Target, a VapC toxin family PIN domain ribonuclease from Bacteria candidate phyla: MRFVLDSYAMISFLQREKGFETVKKAMEKSIQKGQKTLMTTVNWGEVYYIIKREEGARVADAMVEIMDTLPVELLPAGREITRQAAALKSEKKMSYADCFAAAAAIMHKAVLITGDKEFKEVEKEIEIEWI

Starting binder, a 94-residue minibinder: MSRSSSRRERREARREQFEEAIEAMKELAKNIWAILDEIISELFGEEGDDDDDDDDDDDEEAKEKAKKLIKKLIDLVFELIDQLIEKARELIRQ

Structure prediction before any mutation:
């Protein structure tokens, strides 16, 4: 079973907030099965923008460099995943960035790890591990 | 007058040391993840075709010990990453 992280999950890990252990454990489980945890570049961009706004560019730059040490595969926002995310956006009350995380979970048959309640819109379509 | 220059030099030295630590950790983590992927593939990947749990031979104890060591290594890597996160905030707050 593969996992997808949205920005909420990754920030919880980087800032040792509620859910830190769940995100760490998901990455550990993936490695133990020879797999990488997934994250879209759109959600990566949210992590960068959020930390930059809250803690400044120097912290944000350091945190994304540290993210490069994690066993996480970044999924580019290609046409196929964008089409899936756009279809979700047309049907669901979710931010476009959240639609990318949900699209990744659908396309990769992966469990989404998040604490963002907007993802209740897609609980019928994807499996969610709530933090 | 040299006081201001000395403070700037100390801050730059700490930044360079942290950047070097990040680059070293990226290389280390990349190599560790690749090695773990190879080890896990060699020890556990092919037995998935042996119909459930037919691998009840004497190798099962060794595989369990290997799993425990792999978990410990993974924990250590994440501890190092956590220390880098803490250090980054310390150095930037100065």
């Amino acid at each position: 079973m593969r996992f997808v992280l949205d920005s909420y999950a990754m920030i919880s890990f980087l800032q040792r907030e509620k859910g830190f252990e769940t995100v760490k454990k998901a990455m550990e489980k993936s490695i133990q099965k020879g797999q990488k945890t997934l994250m879209t570049t759109v959600n990566w961009g949210e992590v960068y923008y959020i930390i930059k706004r809250e803690e400044g560019a120097r912290v944000a730059d350091a945190m994304v460099e540290i993210m490069d040490t994690l066993p996480v595969e970044l999924l580019p926002a290609g046409r196929e995943i964008t089409r899936q995310a756009a279809a979700l956006k047309s049907e669901k009350k979710m931010s476009y960035a959240d639609c990318f995380a949900a699209a990744a979970a659908i396309m990769h048959k992966a469990v989404l790890i998040t604490g963002d309640k907007e993802f209740k819109e897609v609980e019928k379509e994807i499996e969610i591990e709530w933090i | 007058m040299s006081r201001s220059s000395s403070r700037r030099e100390r801050r730059e030295a700490r930044r360079e040391q942290f950047e070097e630590a990040i680059e070293a950790m990226k290389e280390l983590a990349k190599n560790i993840w690749a090695i773990l992927d190879e080890i896990i593939s060699e020890l556990f990947g092919e037995e998935g075709d042996d119909d459930d749990d037919d691998d009840d031979d004497d190798d099962e104890e060794a595989k369990e010990k290997a799993k425990k060591l792999i978990k410990k290594l993974i924990d250590l890597v994440f501890e190092l990453i956590d220390q880098l996160i803490e250090k980054a905030r310390e150095l930037i707050r100065q």

The site was a mostly helical face of the target. Its nonpolar residues included Phe13, Leu14, Met27, Ile31, Met63, Ile66, Leu70 and Pro71, alongside charged residues such as Arg16, Glu28, Glu55, Arg58, Glu65 and Asp68. The binder met it with two helices, the first carrying Lys26 and Trp33 and the second Phe78, Ile81, Leu84 and Ile85.

All structures and binding effects below were computed and are presumably reasonable estimates, but none was measured. Each mutant was made from, and compared with, the best design so far, called the parent.

## Mutant 1

Changing aspartate 75 to histidine and arginine 89 to aspartate, both in helix 2, was predicted to destabilize the complex. His75 removed a like-charge pairing with the target's Glu28 but made little contact. Asp89 gave up arginine's salt bridge to target Glu55 and its hydrogen bond to the Leu14 backbone. A negative charge near Glu55 may have been unfavorable, although the two mutations were not separated.

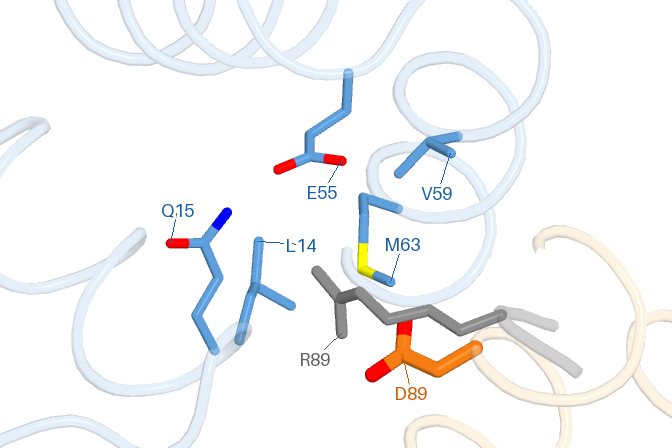
Arginine 89 to aspartate, with the old side chain gray, the new one orange, and target residues including Leu14, Glu55 and Met63 blue. The close-ups each come from a single predicted structure, whose polar contacts are dashed; the description keeps to bonds found in a majority of the models.

## Mutant 2

With lysine 26 to alanine and leucine 84 to lysine, computed binding fell sharply. In the parent, Lys26 formed salt bridges with the target's Glu65 and Asp68, and Leu84 rested against its Ile66. The mutant could not be docked reliably, so its contacts were unknown. Lost ion pairs or a charge placed against a nonpolar surface could have been responsible.

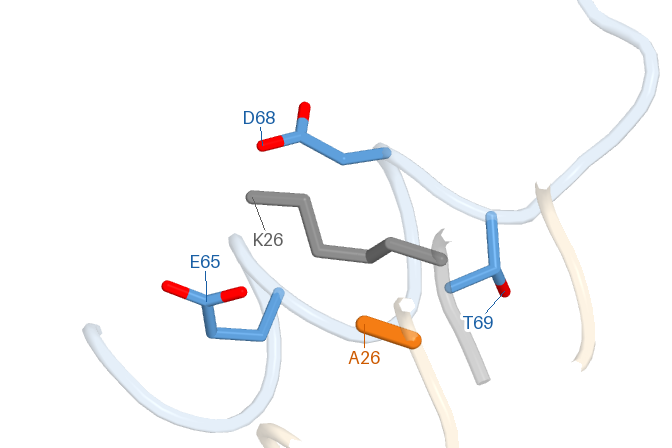
Lysine 26 to alanine, shown with target Glu65, Asp68 and Thr69.

## Mutant 3

Arginine 89 to histidine left computed binding about level. His89 kept the hydrogen bond to the target's Leu14 backbone, lay against Gln15 and Met63, and lacked the Glu55 salt bridge. That bridge therefore seemed dispensable, though a new one from binder Asp82 to target Lys24 may have compensated.

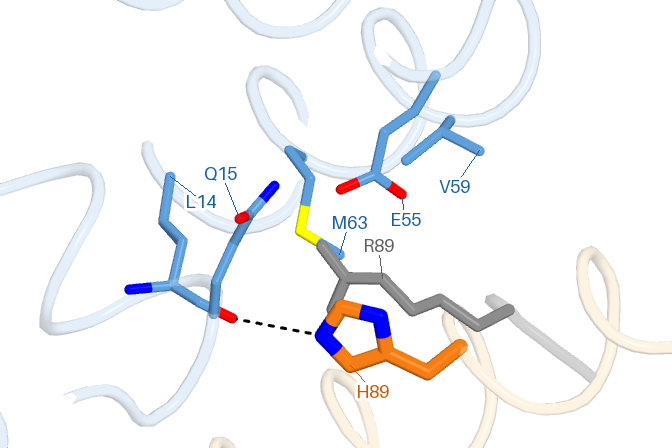
Arginine 89 to histidine beside target Leu14, Gln15, Glu55 and Met63.

## Mutant 4

The predicted effect of lysine 71 to aspartate was neutral. This helix 2 position traded packing against the target's Gln32 for a hydrogen bond to it. An uncharged amide can evidently sit beside either charge.

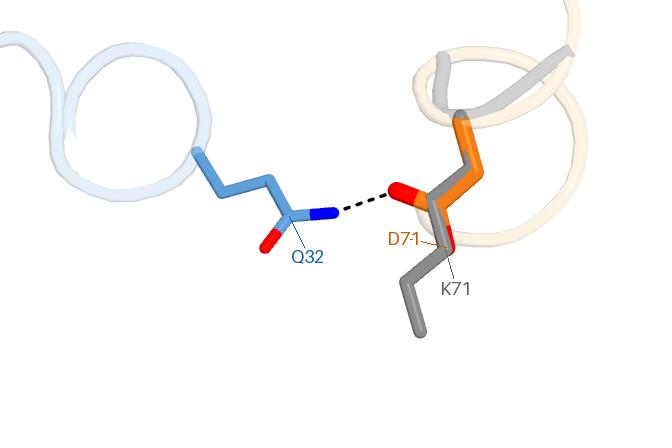
Lysine 71 to aspartate next to target Gln32.

## Mutant 5

Lysine 26 to alanine with isoleucine 40 to valine, both in helix 1, was predicted to bind about as well as the parent. Val40 still touched the target's Gln32. Ala26 lost both salt bridges, while binder Lys30 moved against target Asp68 and Thr69. Because alanine was tolerated here, Lys84 became the likelier cause of the drop in mutant 2.

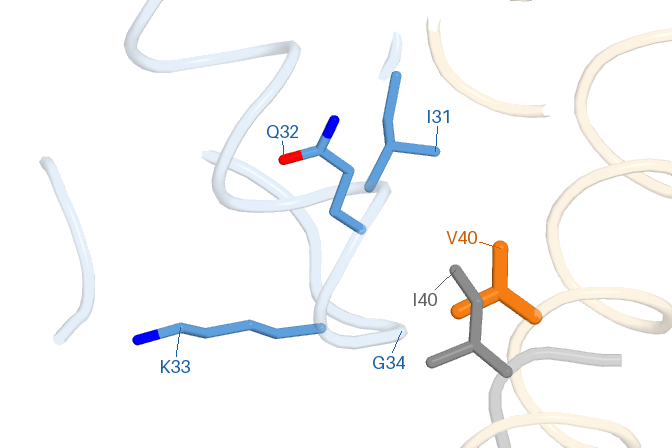
Isoleucine 40 to valine near target Ile31, Gln32 and Lys33.

## Mutant 6

Isoleucine 85 to methionine made no clear difference in silico. Met85 retained contact with the target's Leu14 and Ile66 and exchanged Met63 for Phe13. One nonpolar side chain apparently covered this patch as well as the other.

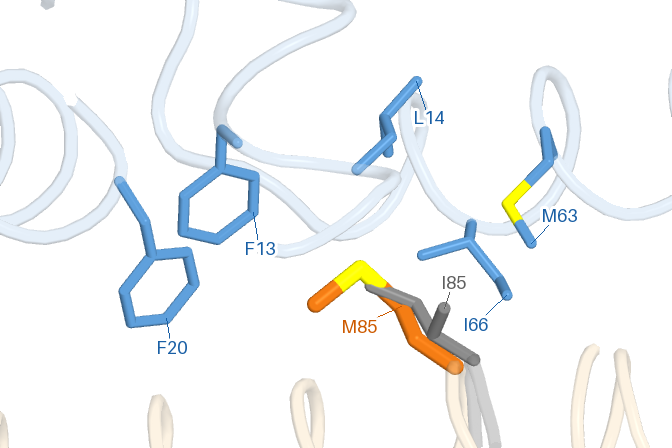
Isoleucine 85 to methionine among target Phe13, Leu14, Met63 and Ile66.

## Mutant 7

Glutamate 23 to serine with leucine 84 to methionine was predicted to stabilize the complex, and this mutant became the parent. Ser23, in helix 1, made no lasting contact but removed a negative charge near the target's Glu65. Met84 kept Ile66 and also reached Thr69, while binder Ile81 and Ile85 both gained contact with target Phe13. Less repulsion, a longer flexible nonpolar side chain, or both may have helped.

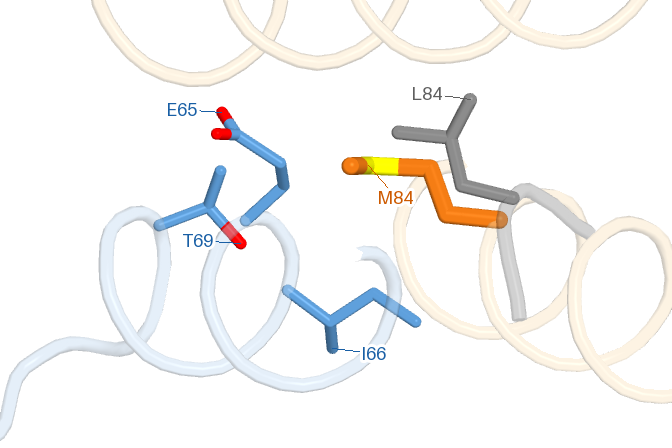
Leucine 84 to methionine, shown with target Glu65, Ile66 and Thr69.

## Mutant 8

Computed binding went up with lysine 30 to asparagine, which was carried forward. In helix 1, Lys30 had only grazed the target's Asp68, and Asn30 only grazed Thr69. Binder Lys26 and Met84 both lost their packing against Thr69, so the contacts did not explain the gain.

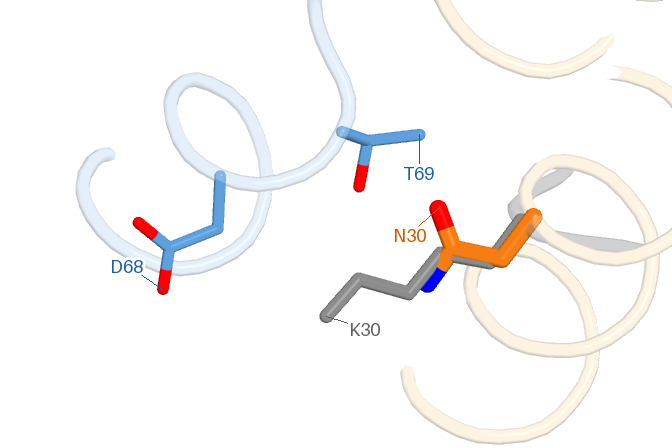
Lysine 30 to asparagine near target Asp68 and Thr69.

## Mutant 9

Phenylalanine 18 to arginine with isoleucine 85 to valine performed like the parent in silico. Position 18 lost contact with the target's Ala62, and the shorter Val85 kept Ile66 but not Phe13 or Leu14. Binder Glu12 and Glu19 formed salt bridges with target Arg58, possibly offsetting the lost packing.

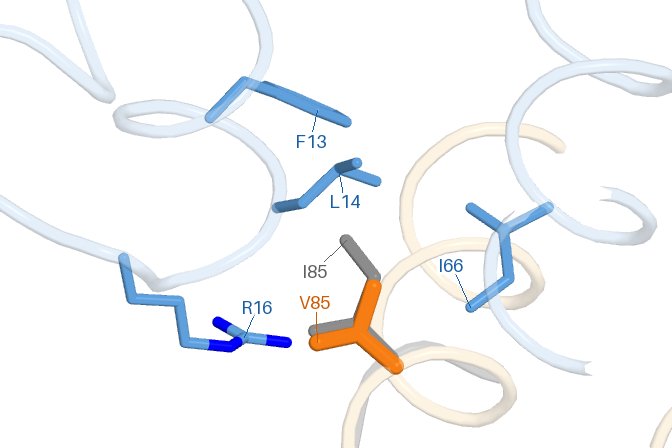
Isoleucine 85 to valine, shown with target Phe13, Leu14 and Ile66.

## Mutant 10

Phenylalanine 78 to tryptophan with isoleucine 81 to histidine was predicted to bind much worse. Trp78 kept the target's Phe13, Lys24, Met27 and Glu28 and hydrogen-bonded to Glu28, but lost Pro71. His81 left Phe13 and hydrogen-bonded to Thr69. The new bonds may not have repaid the cost of placing bulkier, more polar rings on a largely nonpolar surface.

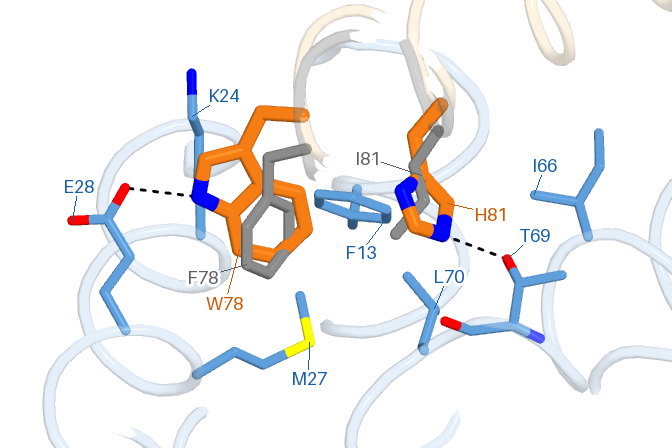
Phenylalanine 78 to tryptophan and isoleucine 81 to histidine, with target Phe13, Met27, Glu28, Thr69 and Leu70.

## Mutant 11

Computed binding held steady for isoleucine 22 to valine with tryptophan 33 to phenylalanine. Val22 drew back from the target's Glu65. Phe33 lost Ile31 and the hydrogen bond to the Thr69 backbone, but lay against Thr69 and Pro71, while binder Phe78 picked up Ile31. An aromatic ring seemed sufficient here without the indole's hydrogen bond.

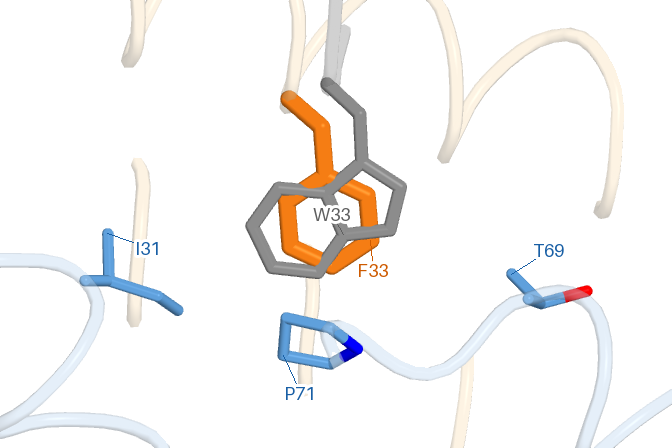
Tryptophan 33 to phenylalanine beside target Ile31, Thr69 and Pro71.

## Mutant 12

The predicted effect of isoleucine 74 to glutamine with arginine 89 to tyrosine was negative. Gln74 kept its contacts with the target's Glu28 and Ile31 and added hydrogen bonds to the Glu28 backbone and Gln32. Tyr89 preserved a hydrogen bond to Gln15 and touched Met63. A polar amide against Ile31, or binder Phe78 losing target Pro71, may have outweighed these additions.

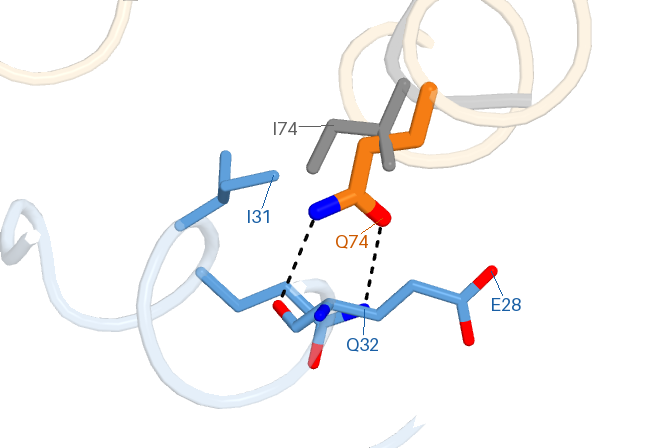
Isoleucine 74 to glutamine near target Glu28, Ile31 and Gln32.

## Mutant 13

Lysine 26 to leucine with glutamate 86 to glutamine underperformed the parent by a wide margin in silico. Leu26 packed against the target's Glu65, Ile66 and Thr69 in place of the salt bridges to Glu65 and Asp68. Gln86, in helix 2, lost a salt bridge to target Arg16. Since alanine had been tolerated at 26 in an earlier parent, the cause may have been leucine's greasy bulk beside the acids, the Arg16 loss, or the combination.

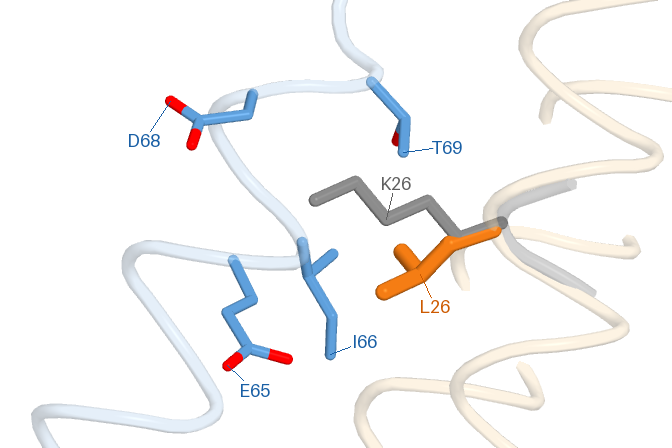
Lysine 26 to leucine, shown with target Glu65, Ile66, Asp68 and Thr69.

## Mutant 14

Phenylalanine 44 to leucine with isoleucine 92 to lysine was predicted to bind better, and both mutations were kept. Leu44, in helix 1, largely withdrew from the target's Lys33. Lys92, in the loop after helix 2, lost Val59 but stayed against Glu55, where a positive charge plausibly suited, although no salt bridge formed. Binder Glu12 and Glu19 also paired with target Arg58, but they had done so in mutant 9 without a net gain.

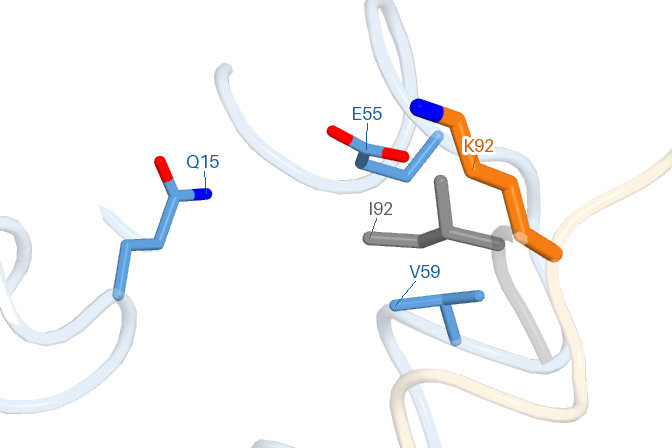
Isoleucine 92 to lysine near target Gln15, Glu55 and Val59.

## Mutant 15

Aspartate 75 to tyrosine with phenylalanine 78 to methionine was predicted to destabilize the complex strongly. Tyr75 removed the like charge near the target's Glu28 but hardly touched the surface. Met78 reached the same five target residues as phenylalanine, though perhaps less snugly than a rigid ring. Elsewhere, both salt bridges to target Arg58 disappeared, and binder Ile81 lost target Phe13.

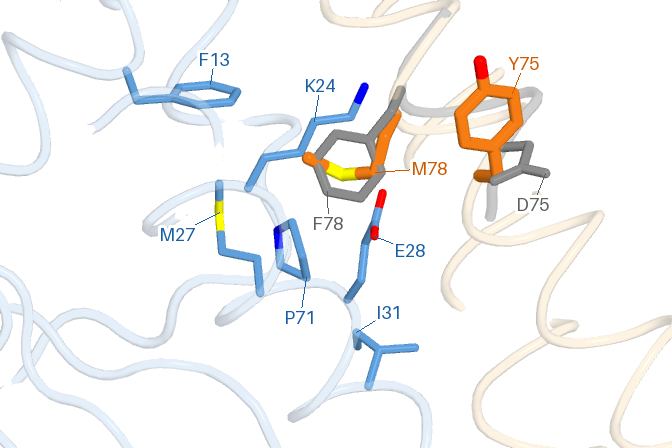
Aspartate 75 to tyrosine and phenylalanine 78 to methionine, with target Phe13, Lys24, Met27, Glu28 and Pro71.

## Mutant 16

Computed binding dropped steeply for phenylalanine 78 to valine with alanine 88 to valine. Of phenylalanine's five target partners, Val78 retained only Lys24, probably leaving a gap. Val88, in helix 2, added the target's Ala62 and Ile66 to Met63 and may have crowded them. The Arg58 salt bridges were again lost.

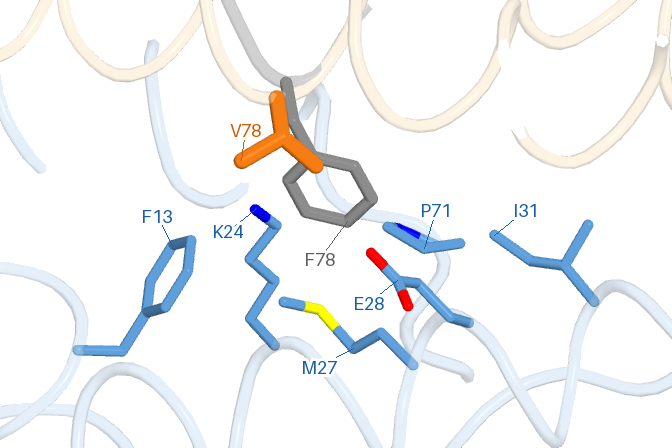
Phenylalanine 78 to valine, shown with target Phe13, Lys24, Met27, Glu28 and Pro71.

## The resulting design

Mutant 14 was the best design overall, with a confidently modelled interface and far better predicted binding than the start. It carried glutamate 23 to serine, lysine 30 to asparagine, phenylalanine 44 to leucine, leucine 84 to methionine and isoleucine 92 to lysine.

Final sequence: MSRSSSRRERREARREQFEEAISAMKELANNIWAILDEIISELLGEEGDDDDDDDDDDDEEAKEKAKKLIKKLIDLVFELIDQMIEKARELKRQ

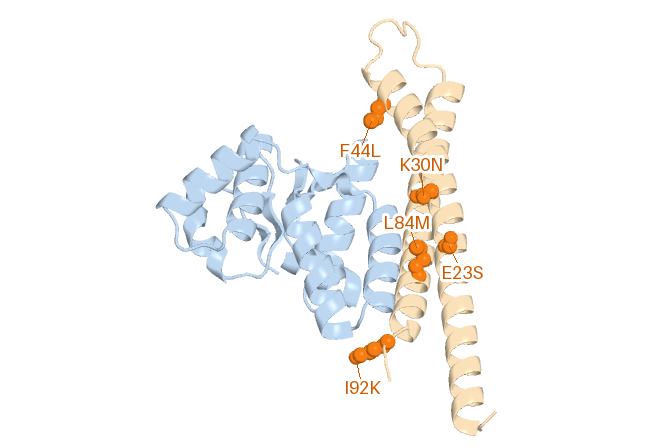
The final complex, with the target pale blue, the binder pale orange and side chains that differ from the start as orange spheres.

## What the target favored

The predictions favored a nonpolar face on binder helix 2, centered on Phe78 against the target's Phe13, Lys24, Met27, Glu28 and Pro71. All three mutants replacing it fared much worse, although each carried a second mutation. Around it, the best design had isoleucines at 74 and 81, methionine at 84 and a small alanine at 88. Position 85 accepted isoleucine, methionine or valine, and position 33 either tryptophan or phenylalanine.

At the edges, the predictions generally favored complementary charge: no acid at binder position 23 near target Glu65, lysine at 92 near Glu55, and acids at 12, 19, 82 and 86 facing Arg58 and Arg16. Position 26 accepted lysine or alanine, 71 lysine or aspartate, and 89 arginine or histidine.

The mutations to avoid, all judged from double mutants, were polar or charged side chains at 74, 81 and 84, leucine at 26 with loss of Glu86, and aspartate or tyrosine at 89. Neither mutant that removed the like charge at 75 improved, and extra hydrogen bonds did not rescue predicted binding when they came at the expense of the nonpolar core.